# Tuning an antibody against a four-helix bundle protein

The target, a four-helix bundle protein or one domain of it: MAIHTELPIYKLTYELMLLTMELTKHMPRELKATLGRKLHEECFNLTILVYRANCATAKTPHLDMLLERVQVTELLFRLARDLRAISTGQYSRGFELTDKIGRQGNGWRKHSASSPAAPPSRR

The starting antibody Fv: VH: QITLKESGPTLVKPTQTLTLTCTFSGFSLSTSDVGISWIRQPPGKALEWLALILLFDFSYNNPSLKSRLTVTKDTSKNQVVLTMTNMDPVDTATYYCARDIHTPYFDYWGQGTLVTVSS VL: DIQMTQSPSSLSTSVGDRVTITCRASQGVDDNVAWYQQKPGKAPKLLIYEASKLQSGVASRFSGSGSGTDFTFTISSLQPEDVATYFCQQYPTWPLTFGQGTKLEIK

Predicted structure:
């Protein structure tokens, strides 16, 4: 079992968290406390879900949740752009990271689901 | 095909309230990606952003003008209305409405209307 | 508020010359700068967004560069129809602010 901080997907979630910290510095004050806080919470949840999937024998439930929270994070970036809290260029940087996380999360999910050592329902 | 046009009075006395209407065509304010701003330019001076209105009447106002500004919209008429109270001669300027998509730089502008404030 | 300071305030040069106008932000704005052209009695026209991206339908002789606080707008070969005042604008820091403009003339 790899140390989760060495996983490429973990490094992407960490980069995303750093990006959201930078972007929220410039948000209007009311949006910082609402939209900014929610962005931080969702990005932190992604790192937790990567850790849980790395540690779990049955990985699929954690990876399904990870993929869902990635979509929620993308929605929050779109909302931030549409409220003019971030620019289109800033949105694009965030989307690049969430797209990579989603692709790697989905690949990990497919690999885990096709494994012959599937969780206890098979042995 | 995208147009915006400002209309309203061209002469206003000090202390009066200015009401300007932006009428646009070729797009709708009913989508989440479109914003309309009011921007003014005193003769020979820099542009000054006044206000932005988005879907669901979400708006930003320039804090230097605080409670003097109100921006409203009528999506069915493709109109945005600026109301500015307590006009003063320093408010003499050409007033523009302008459109943005997602990000507040402005790809289409109205022709502008000069508003003169004098007794 | 972020102040946008343009240099020079006016410029006179010859057709075919390279024109350079600078804009400095009082605080970092990443690449969030737009450039506008304004002819006398007309509304501004968007030329450049995100510091360096050319707006659709704008001639390729116009370009922009920079990030952070220092931005440059360039006309590679001045044409007679380019006589105008040019403005920078920062976003998405509220309130939105514009540079004071650079008046460009020929001769």
């Amino acid at each position: 079992m790899a140390i989760h901080t060495e996983l490429p997907i973990y490094k992407l979630t960490y980069e995303l968290m750093l990006l959201t910290m930078e972007l929220t510095k410039h948000m209007p004050r009311e949006l910082k406390a609402t939209l900014g806080r929610k962005l931080h919470e969702e990005c932190f949840n992604l790192t937790i879900l990567v850790y849980r999937a790395n540690c779990a024998t049955a990985k699929t439930p954690h990876l399904d949740m990870l993929l869902e929270r990635v979509q929620v994070t993308e929605l929050l970036f779109r909302l931030a752009r549409d409220l003019r809290a971030i620019s289109t260029g800033q949105y694009s940087r965030g989307f690049e990271l969430t797209d990579k996380i989603g692709r790697q999360g989905n690949g990990w999910r497919k690999h885990s689901a096709s494994s012959p050592a599937a969780p206890p329902s098979r042995r | 095909q995208i147009t915006l046009k400002e209309s309203g009075p061209t002469l206003v006395k000090p202390t009066q309230t200015l009401t300007l209407t932006c009428t646009f065509s070729g797009f709708s304010l009913s989508t989440s990606d479109v914003g309309i701003s009011w921007i003014r330019q005193p003769p020979g001076k820099a542009l000054e952003w006044l206000a932005l209105i988005l879907l669901f009447d979400f708006s930003y106002n320039n804090p230097s003008l605080k409670s003097r500004l109100t921006v409203t919209k009528d999506t069915s008429k493709n109109q945005v209305v600026l109301t500015m109270t307590n006009m003063d001669p320093v408010d003499t300027a050409t007033y523009y409405c302008a459109r943005d998509i997602h990000t507040p730089y402005f790809d289409y502008w109205g022709q502008g209307t000069l508003v003169t404030v004098s007794s | 508020d972020i102040q946008m300071t343009q240099s020079p305030s006016s410029l006179s040069t010859s057709v075919g010359d390279r024109v350079t106008i600078t804009c400095r932000a009082s605080q970092g704005v990443d690449d969030n700068v737009a450039w506008y052209q304004q002819k006398p009695g007309k509304a501004p026209k968007l030329l450049i967004y995100e510091a360096s991206k050319l707006q659709s339908g704008v001639a390729s002789r116009f370009s922009g560069s920079g990030s952070g606080t220092d931005f440059t707008f360039t006309i590679s070969s001045l044409q007679p129809e380019d006589v105008a005042t040019y403005f920078c604008q920062q976003y998405p820091t509220w309130p939105l602010t514009f540079g004071q403009g650079t008046k460009l003339e020929i001769k």

The site centers on target Arg84, in a loop just past a helix carrying Arg81, Asp82 and Leu83. Heavy Asp100 forms a salt bridge with Arg84, while heavy Leu52, Leu54 and Pro104 and light Trp94 gather around it. Heavy Tyr60 reaches target Pro28, and heavy Thr103 meets target Ser87 and Thr88.

Residues marked heavy or light belong to the antibody, and numbering runs sequentially along each chain. All structures and outcomes here are computed, and none has been measured.

## Trial 1: What does heavy L54V + L55I do?

Prediction: The pair is predicted to bind more tightly and becomes the parent sequence. In CDR-H2, heavy Val54 keeps leucine's contacts with target Leu83 and Arg84. Heavy Ile55 reaches target Leu83, where its predecessor had no steady partner. Better coverage of this hydrophobic spot may help, though neither mutation can be credited alone.

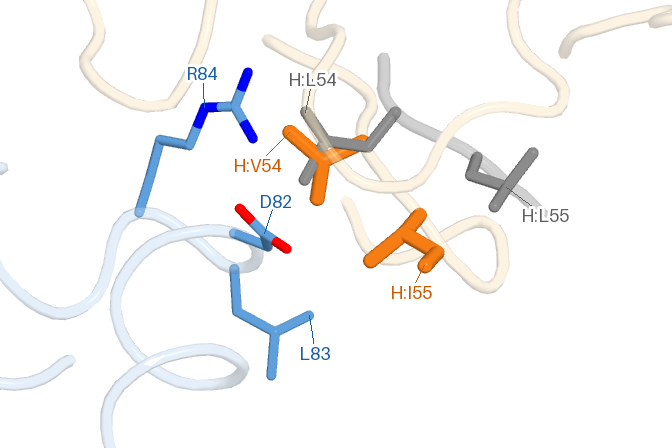
Heavy L54V + L55I beside target Asp82, Leu83 and Arg84, with old side chains gray, new ones orange and target residues blue. These views use one predicted model apiece and draw its polar contacts as dashes; the text counts only contacts that most of the models share.

## Trial 2: How does heavy V54I compare?

Prediction: Modelled binding is about the same, so the parent sequence stays. Isoleucine still rests against target Leu83 and Arg84, suggesting room for its extra carbon. Elsewhere, heavy Ile55 leaves target Leu83 and light Asp30 gains a salt bridge to target Arg93.

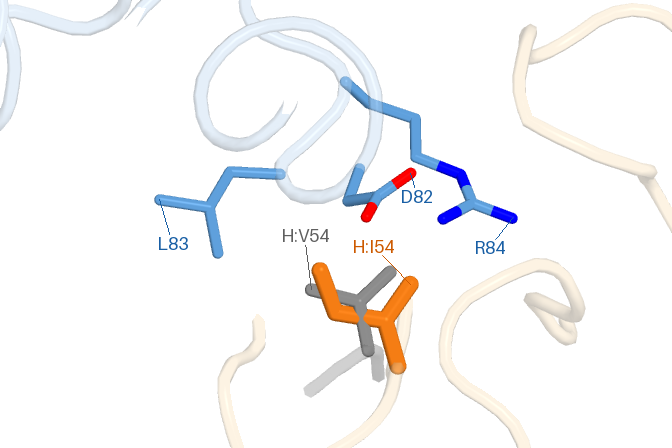
Heavy V54I with target Asp82, Leu83 and Arg84.

## Trial 3: What follows from heavy D33N?

Prediction: Expected binding is essentially unchanged, and the mutation is set aside. This CDR-H1 residue hydrogen-bonds to target Arg84 through its backbone, which asparagine also does. That may explain why the charge matters little.

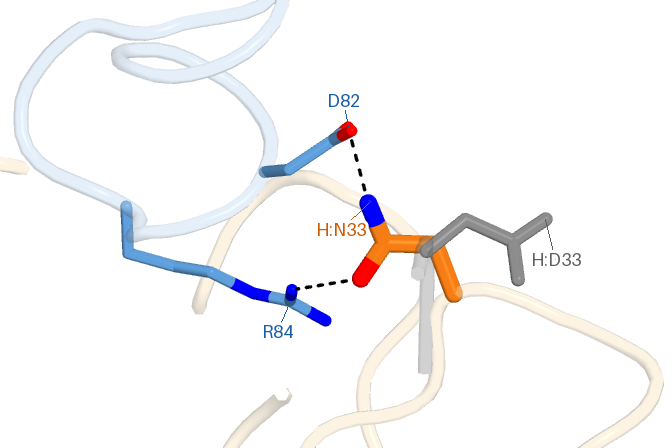
Heavy D33N near target Asp82 and Arg84.

## Trial 4: What about heavy H102Y + light N32Y?

Prediction: This variant is predicted to bind more weakly and is dropped. Heavy His102, in CDR-H3, hydrogen-bonds to target Arg81, Asp82 and, through its backbone, Arg84. Tyrosine merely leans on Arg81. Light Tyr32, in CDR-L1, turns a glancing contact with target Ser87 into a broader one extending to Gly89 and Gln90, apparently without compensating.

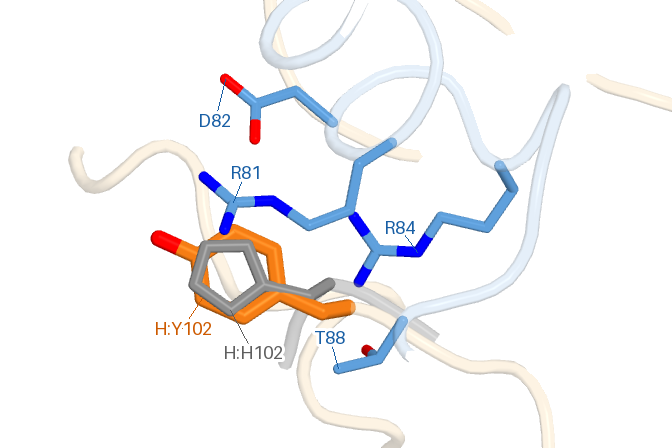
Heavy H102Y among target Arg81, Asp82, Arg84 and Thr88.

## Trial 5: How does heavy V34D + Y60D fare?

Prediction: It is expected to bind far more weakly and is discarded. In the parent sequence, heavy Val34 grazes target Arg84, while heavy Tyr60, in CDR-H2, lies against target Pro28 and hydrogen-bonds to the Leu83 backbone. The variant cannot be placed reliably, so blaming the lost ring or the added charges is conjecture.

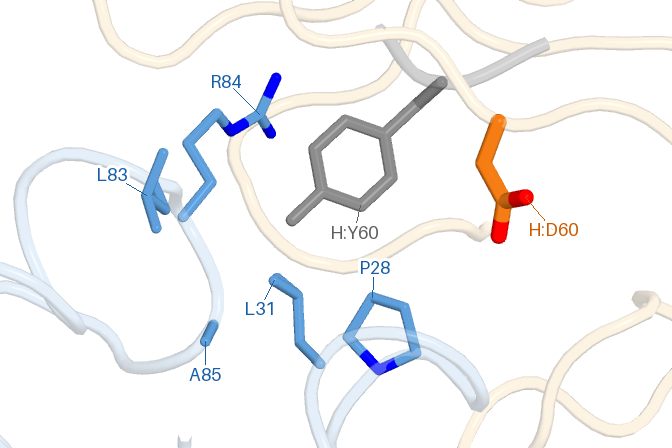
Heavy Y60D with target Pro28, Leu31, Leu83, Arg84 and Ala85.

## Trial 6: What happens with heavy V54L + Y60R?

Prediction: Weaker binding is predicted, and the parent sequence stands. Heavy Leu54 touches the same residues as valine. Heavy Arg60 keeps the bond to target Leu83's backbone and meets Arg84, but leaves Pro28. Losing the ring against proline, or bringing two positive side chains together, could contribute.

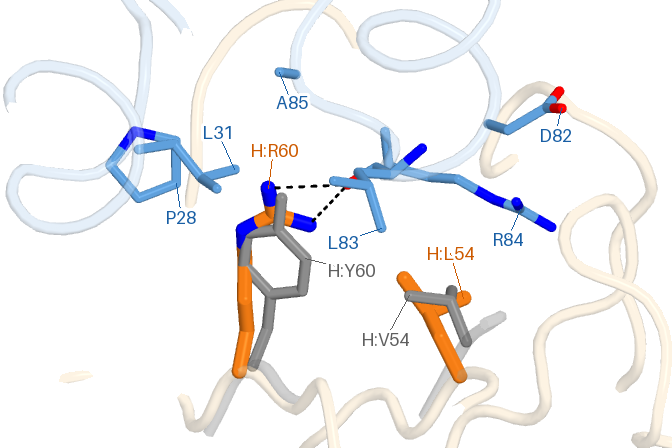
Heavy V54L + Y60R beside target Pro28, Leu31, Asp82, Leu83, Arg84 and Ala85.

## Trial 7: What does heavy Y60M + H102W change?

Prediction: The pair is modelled to bind more weakly and is not kept. Heavy Met60 retains contact with target Pro28 but lacks a hydroxyl for the Leu83 backbone. Heavy Trp102 rests on target Arg81 without histidine's hydrogen bonds. Both lose polar interactions, and either could be responsible.

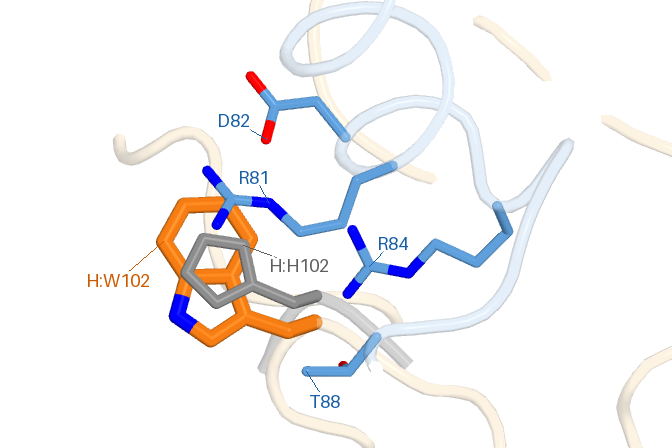
Heavy H102W near target Arg81, Asp82, Arg84 and Thr88.

## Trial 8: What is the effect of heavy G35D?

Prediction: The variant is predicted to bind far more weakly, so glycine stays. Heavy Gly35, in CDR-H1, only brushes target Arg84, and no dependable complex emerges to explain the drop. Glycine may allow a tight fit or backbone shape that aspartate disrupts.

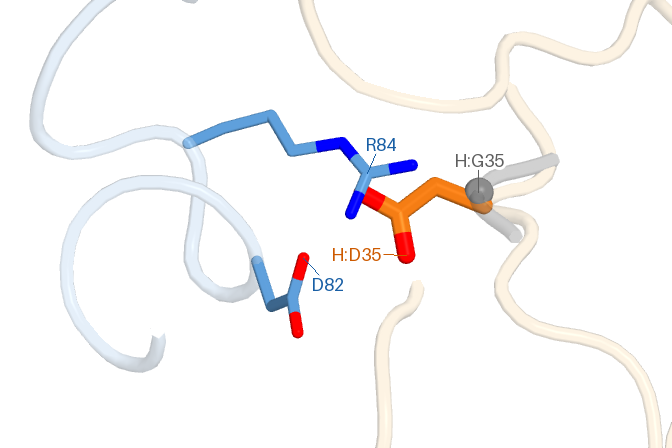
Heavy G35D overlaid on the parent sequence's pose, with target Asp82 and Arg84.

## Trial 9: Where does heavy L52W + H102E lead?

Prediction: Computed binding is weaker, and both mutations are dropped. Heavy Trp52, in CDR-H2, adds target Leu83 to leucine's Arg84 contact, but heavy Val54 and Ile55 lose their hold, perhaps crowded out. Heavy Glu102 gives up histidine's hydrogen bonds and only skims target Arg81, Arg84 and Thr88, despite a charge that complements arginine.

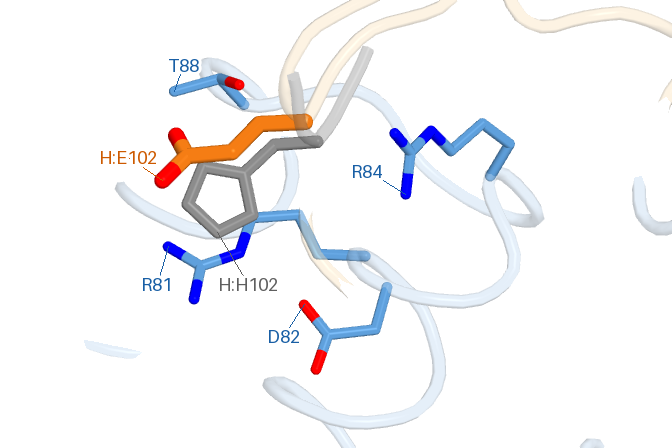
Heavy H102E with target Arg81, Asp82, Arg84 and Thr88.

## Trial 10: How about heavy L52K + light N32Q?

Prediction: This pair is expected to bind far more weakly and is discarded. Heavy Leu52 sits against target Arg84, whereas light Asn32 hardly reaches target Ser87. Lysine might repel the arginine, but the variant's placement is too uncertain to tell.

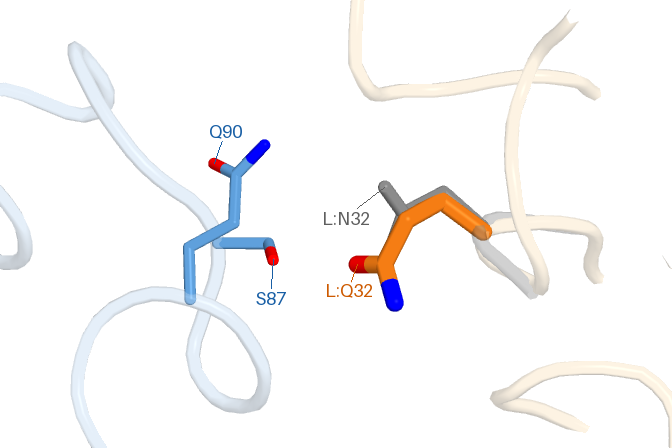
Light N32Q overlaid on the parent sequence's pose, with target Ser87 and Gln90.

## Trial 11: What does heavy T103D do?

Prediction: It is predicted to bind more tightly and joins the parent sequence. In CDR-H3, aspartate preserves threonine's contact with target Ser87 and its hydrogen bonds to Thr88's backbone and side chain, and now nestles against Thr88 too. A carboxylate may accept those bonds more strongly. The gain comes even though heavy Ser32 and His102 lose their bonds to target Asp82.

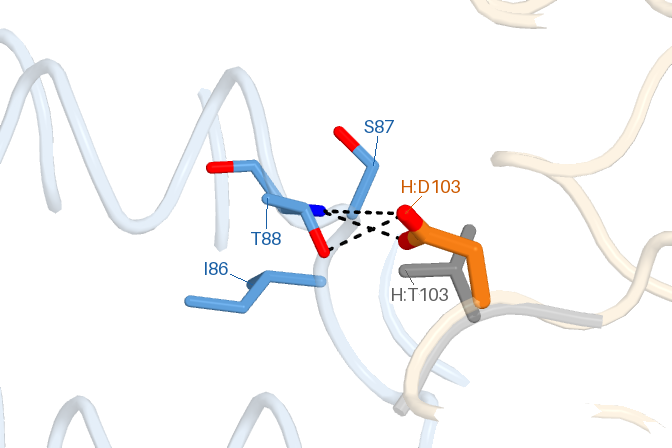
Heavy T103D beside target Ile86, Ser87 and Thr88.

## Trial 12: How does heavy S32G + F58Y fare?

Prediction: Tighter binding is predicted, and both mutations enter the parent sequence. Heavy Tyr58, in CDR-H2, keeps phenylalanine's contacts with target Leu31 and Leu83 and adds contact and a hydrogen bond with Glu30. Heavy Gly32, like serine, stays marginal. Nearby, heavy Phe56 reaches target Leu79 and heavy Tyr60 bonds to target Arg84's backbone. The new hydroxyl is a plausible cause, though it is not tested alone.

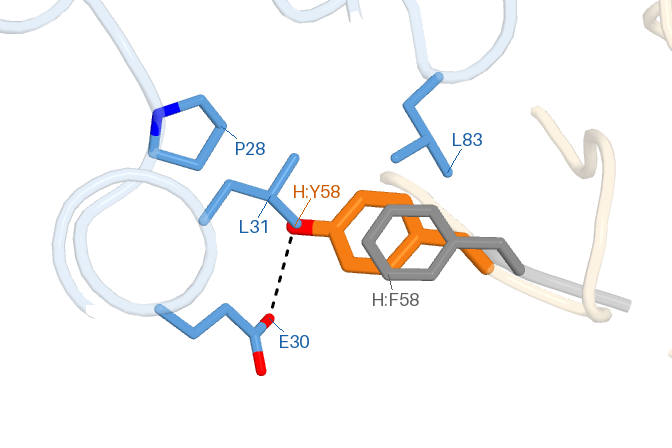
Heavy F58Y among target Pro28, Glu30, Leu31 and Leu83.

## Trial 13: What comes of heavy I101Y + light W94F?

Prediction: Modelled binding holds roughly level, leaving the parent sequence in place. Heavy position 101 scarcely meets target Arg84 with either side chain. Light Phe94, in CDR-L3, lies against that arginine as tryptophan does, so a smaller ring may suffice.

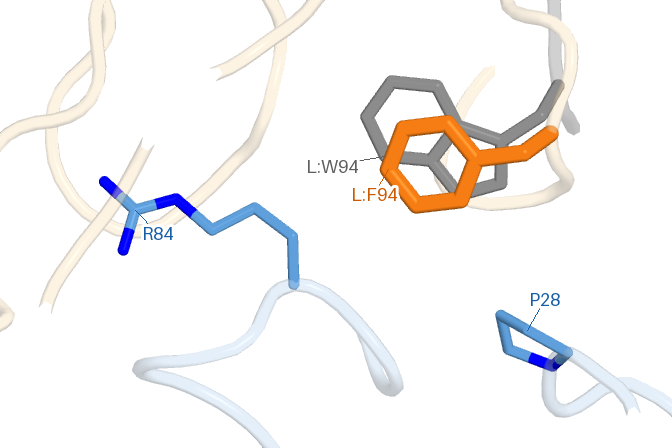
Light W94F near target Pro28 and Arg84.

## Trial 14: What happens with heavy V54L + Y60D?

Prediction: The variant is predicted to bind more weakly and is not kept. Heavy Leu54 preserves valine's contacts. Heavy Asp60 only grazes target Pro28, losing tyrosine's contacts with Leu83 and Arg84 and the bonds to their backbones. Aspartate is probably too short to span this surface.

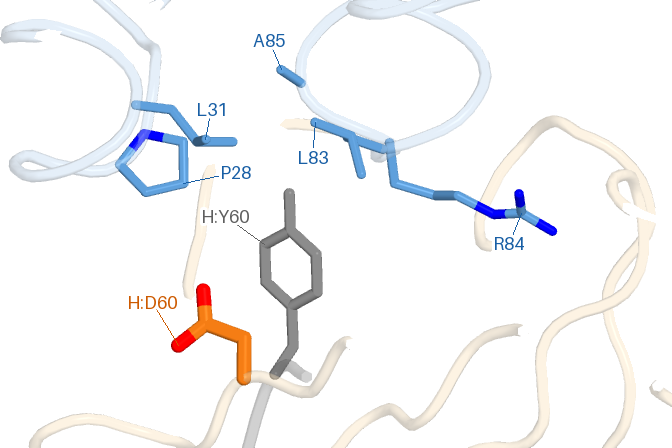
Heavy Y60D beside target Pro28, Leu31, Leu83, Arg84 and Ala85.

## The final design

The best design comes from trial 12 and carries heavy S32G + L54V + L55I + F58Y + T103D. It is predicted to bind far more tightly than the start, with moderate confidence in the modelled interface.

Its sequence: VH: QITLKESGPTLVKPTQTLTLTCTFSGFSLSTGDVGISWIRQPPGKALEWLALIVIFDYSYNNPSLKSRLTVTKDTSKNQVVLTMTNMDPVDTATYYCARDIHDPYFDYWGQGTLVTVSS VL: DIQMTQSPSSLSTSVGDRVTITCRASQGVDDNVAWYQQKPGKAPKLLIYEASKLQSGVASRFSGSGSGTDFTFTISSLQPEDVATYFCQQYPTWPLTFGQGTKLEIK

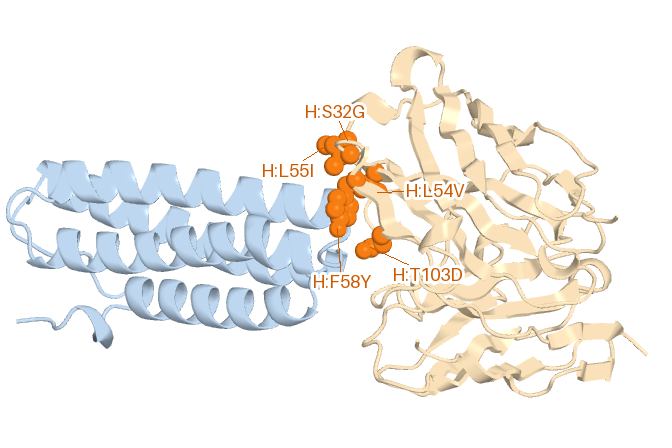
The final complex, with the target pale blue, the antibody pale orange and side chains that differ from the start as orange spheres.

## What this target wants

The predictions favor enclosing target Leu83 and Arg84 with hydrophobic side chains at heavy 52, 54, 55 and 104 and a ring at light 94, while heavy Asp100 pairs with the arginine's charge.

Around that core, they favor side chains that combine close contact with hydrogen bonding: heavy Tyr58 toward target Glu30, heavy Tyr60 across target Pro28 and the Leu83 backbone, heavy His102 beside target Arg81, and heavy Asp103 at target Thr88.

The clearest thing to avoid is aspartate at heavy Gly35. Every variant replacing heavy Leu52, Tyr60 or His102 is also predicted to bind more weakly, though each carries a second mutation. Despite the target's arginines, added negative charge is no general recipe: it is favored only at heavy 103, where hydrogen-bond partners are already in place.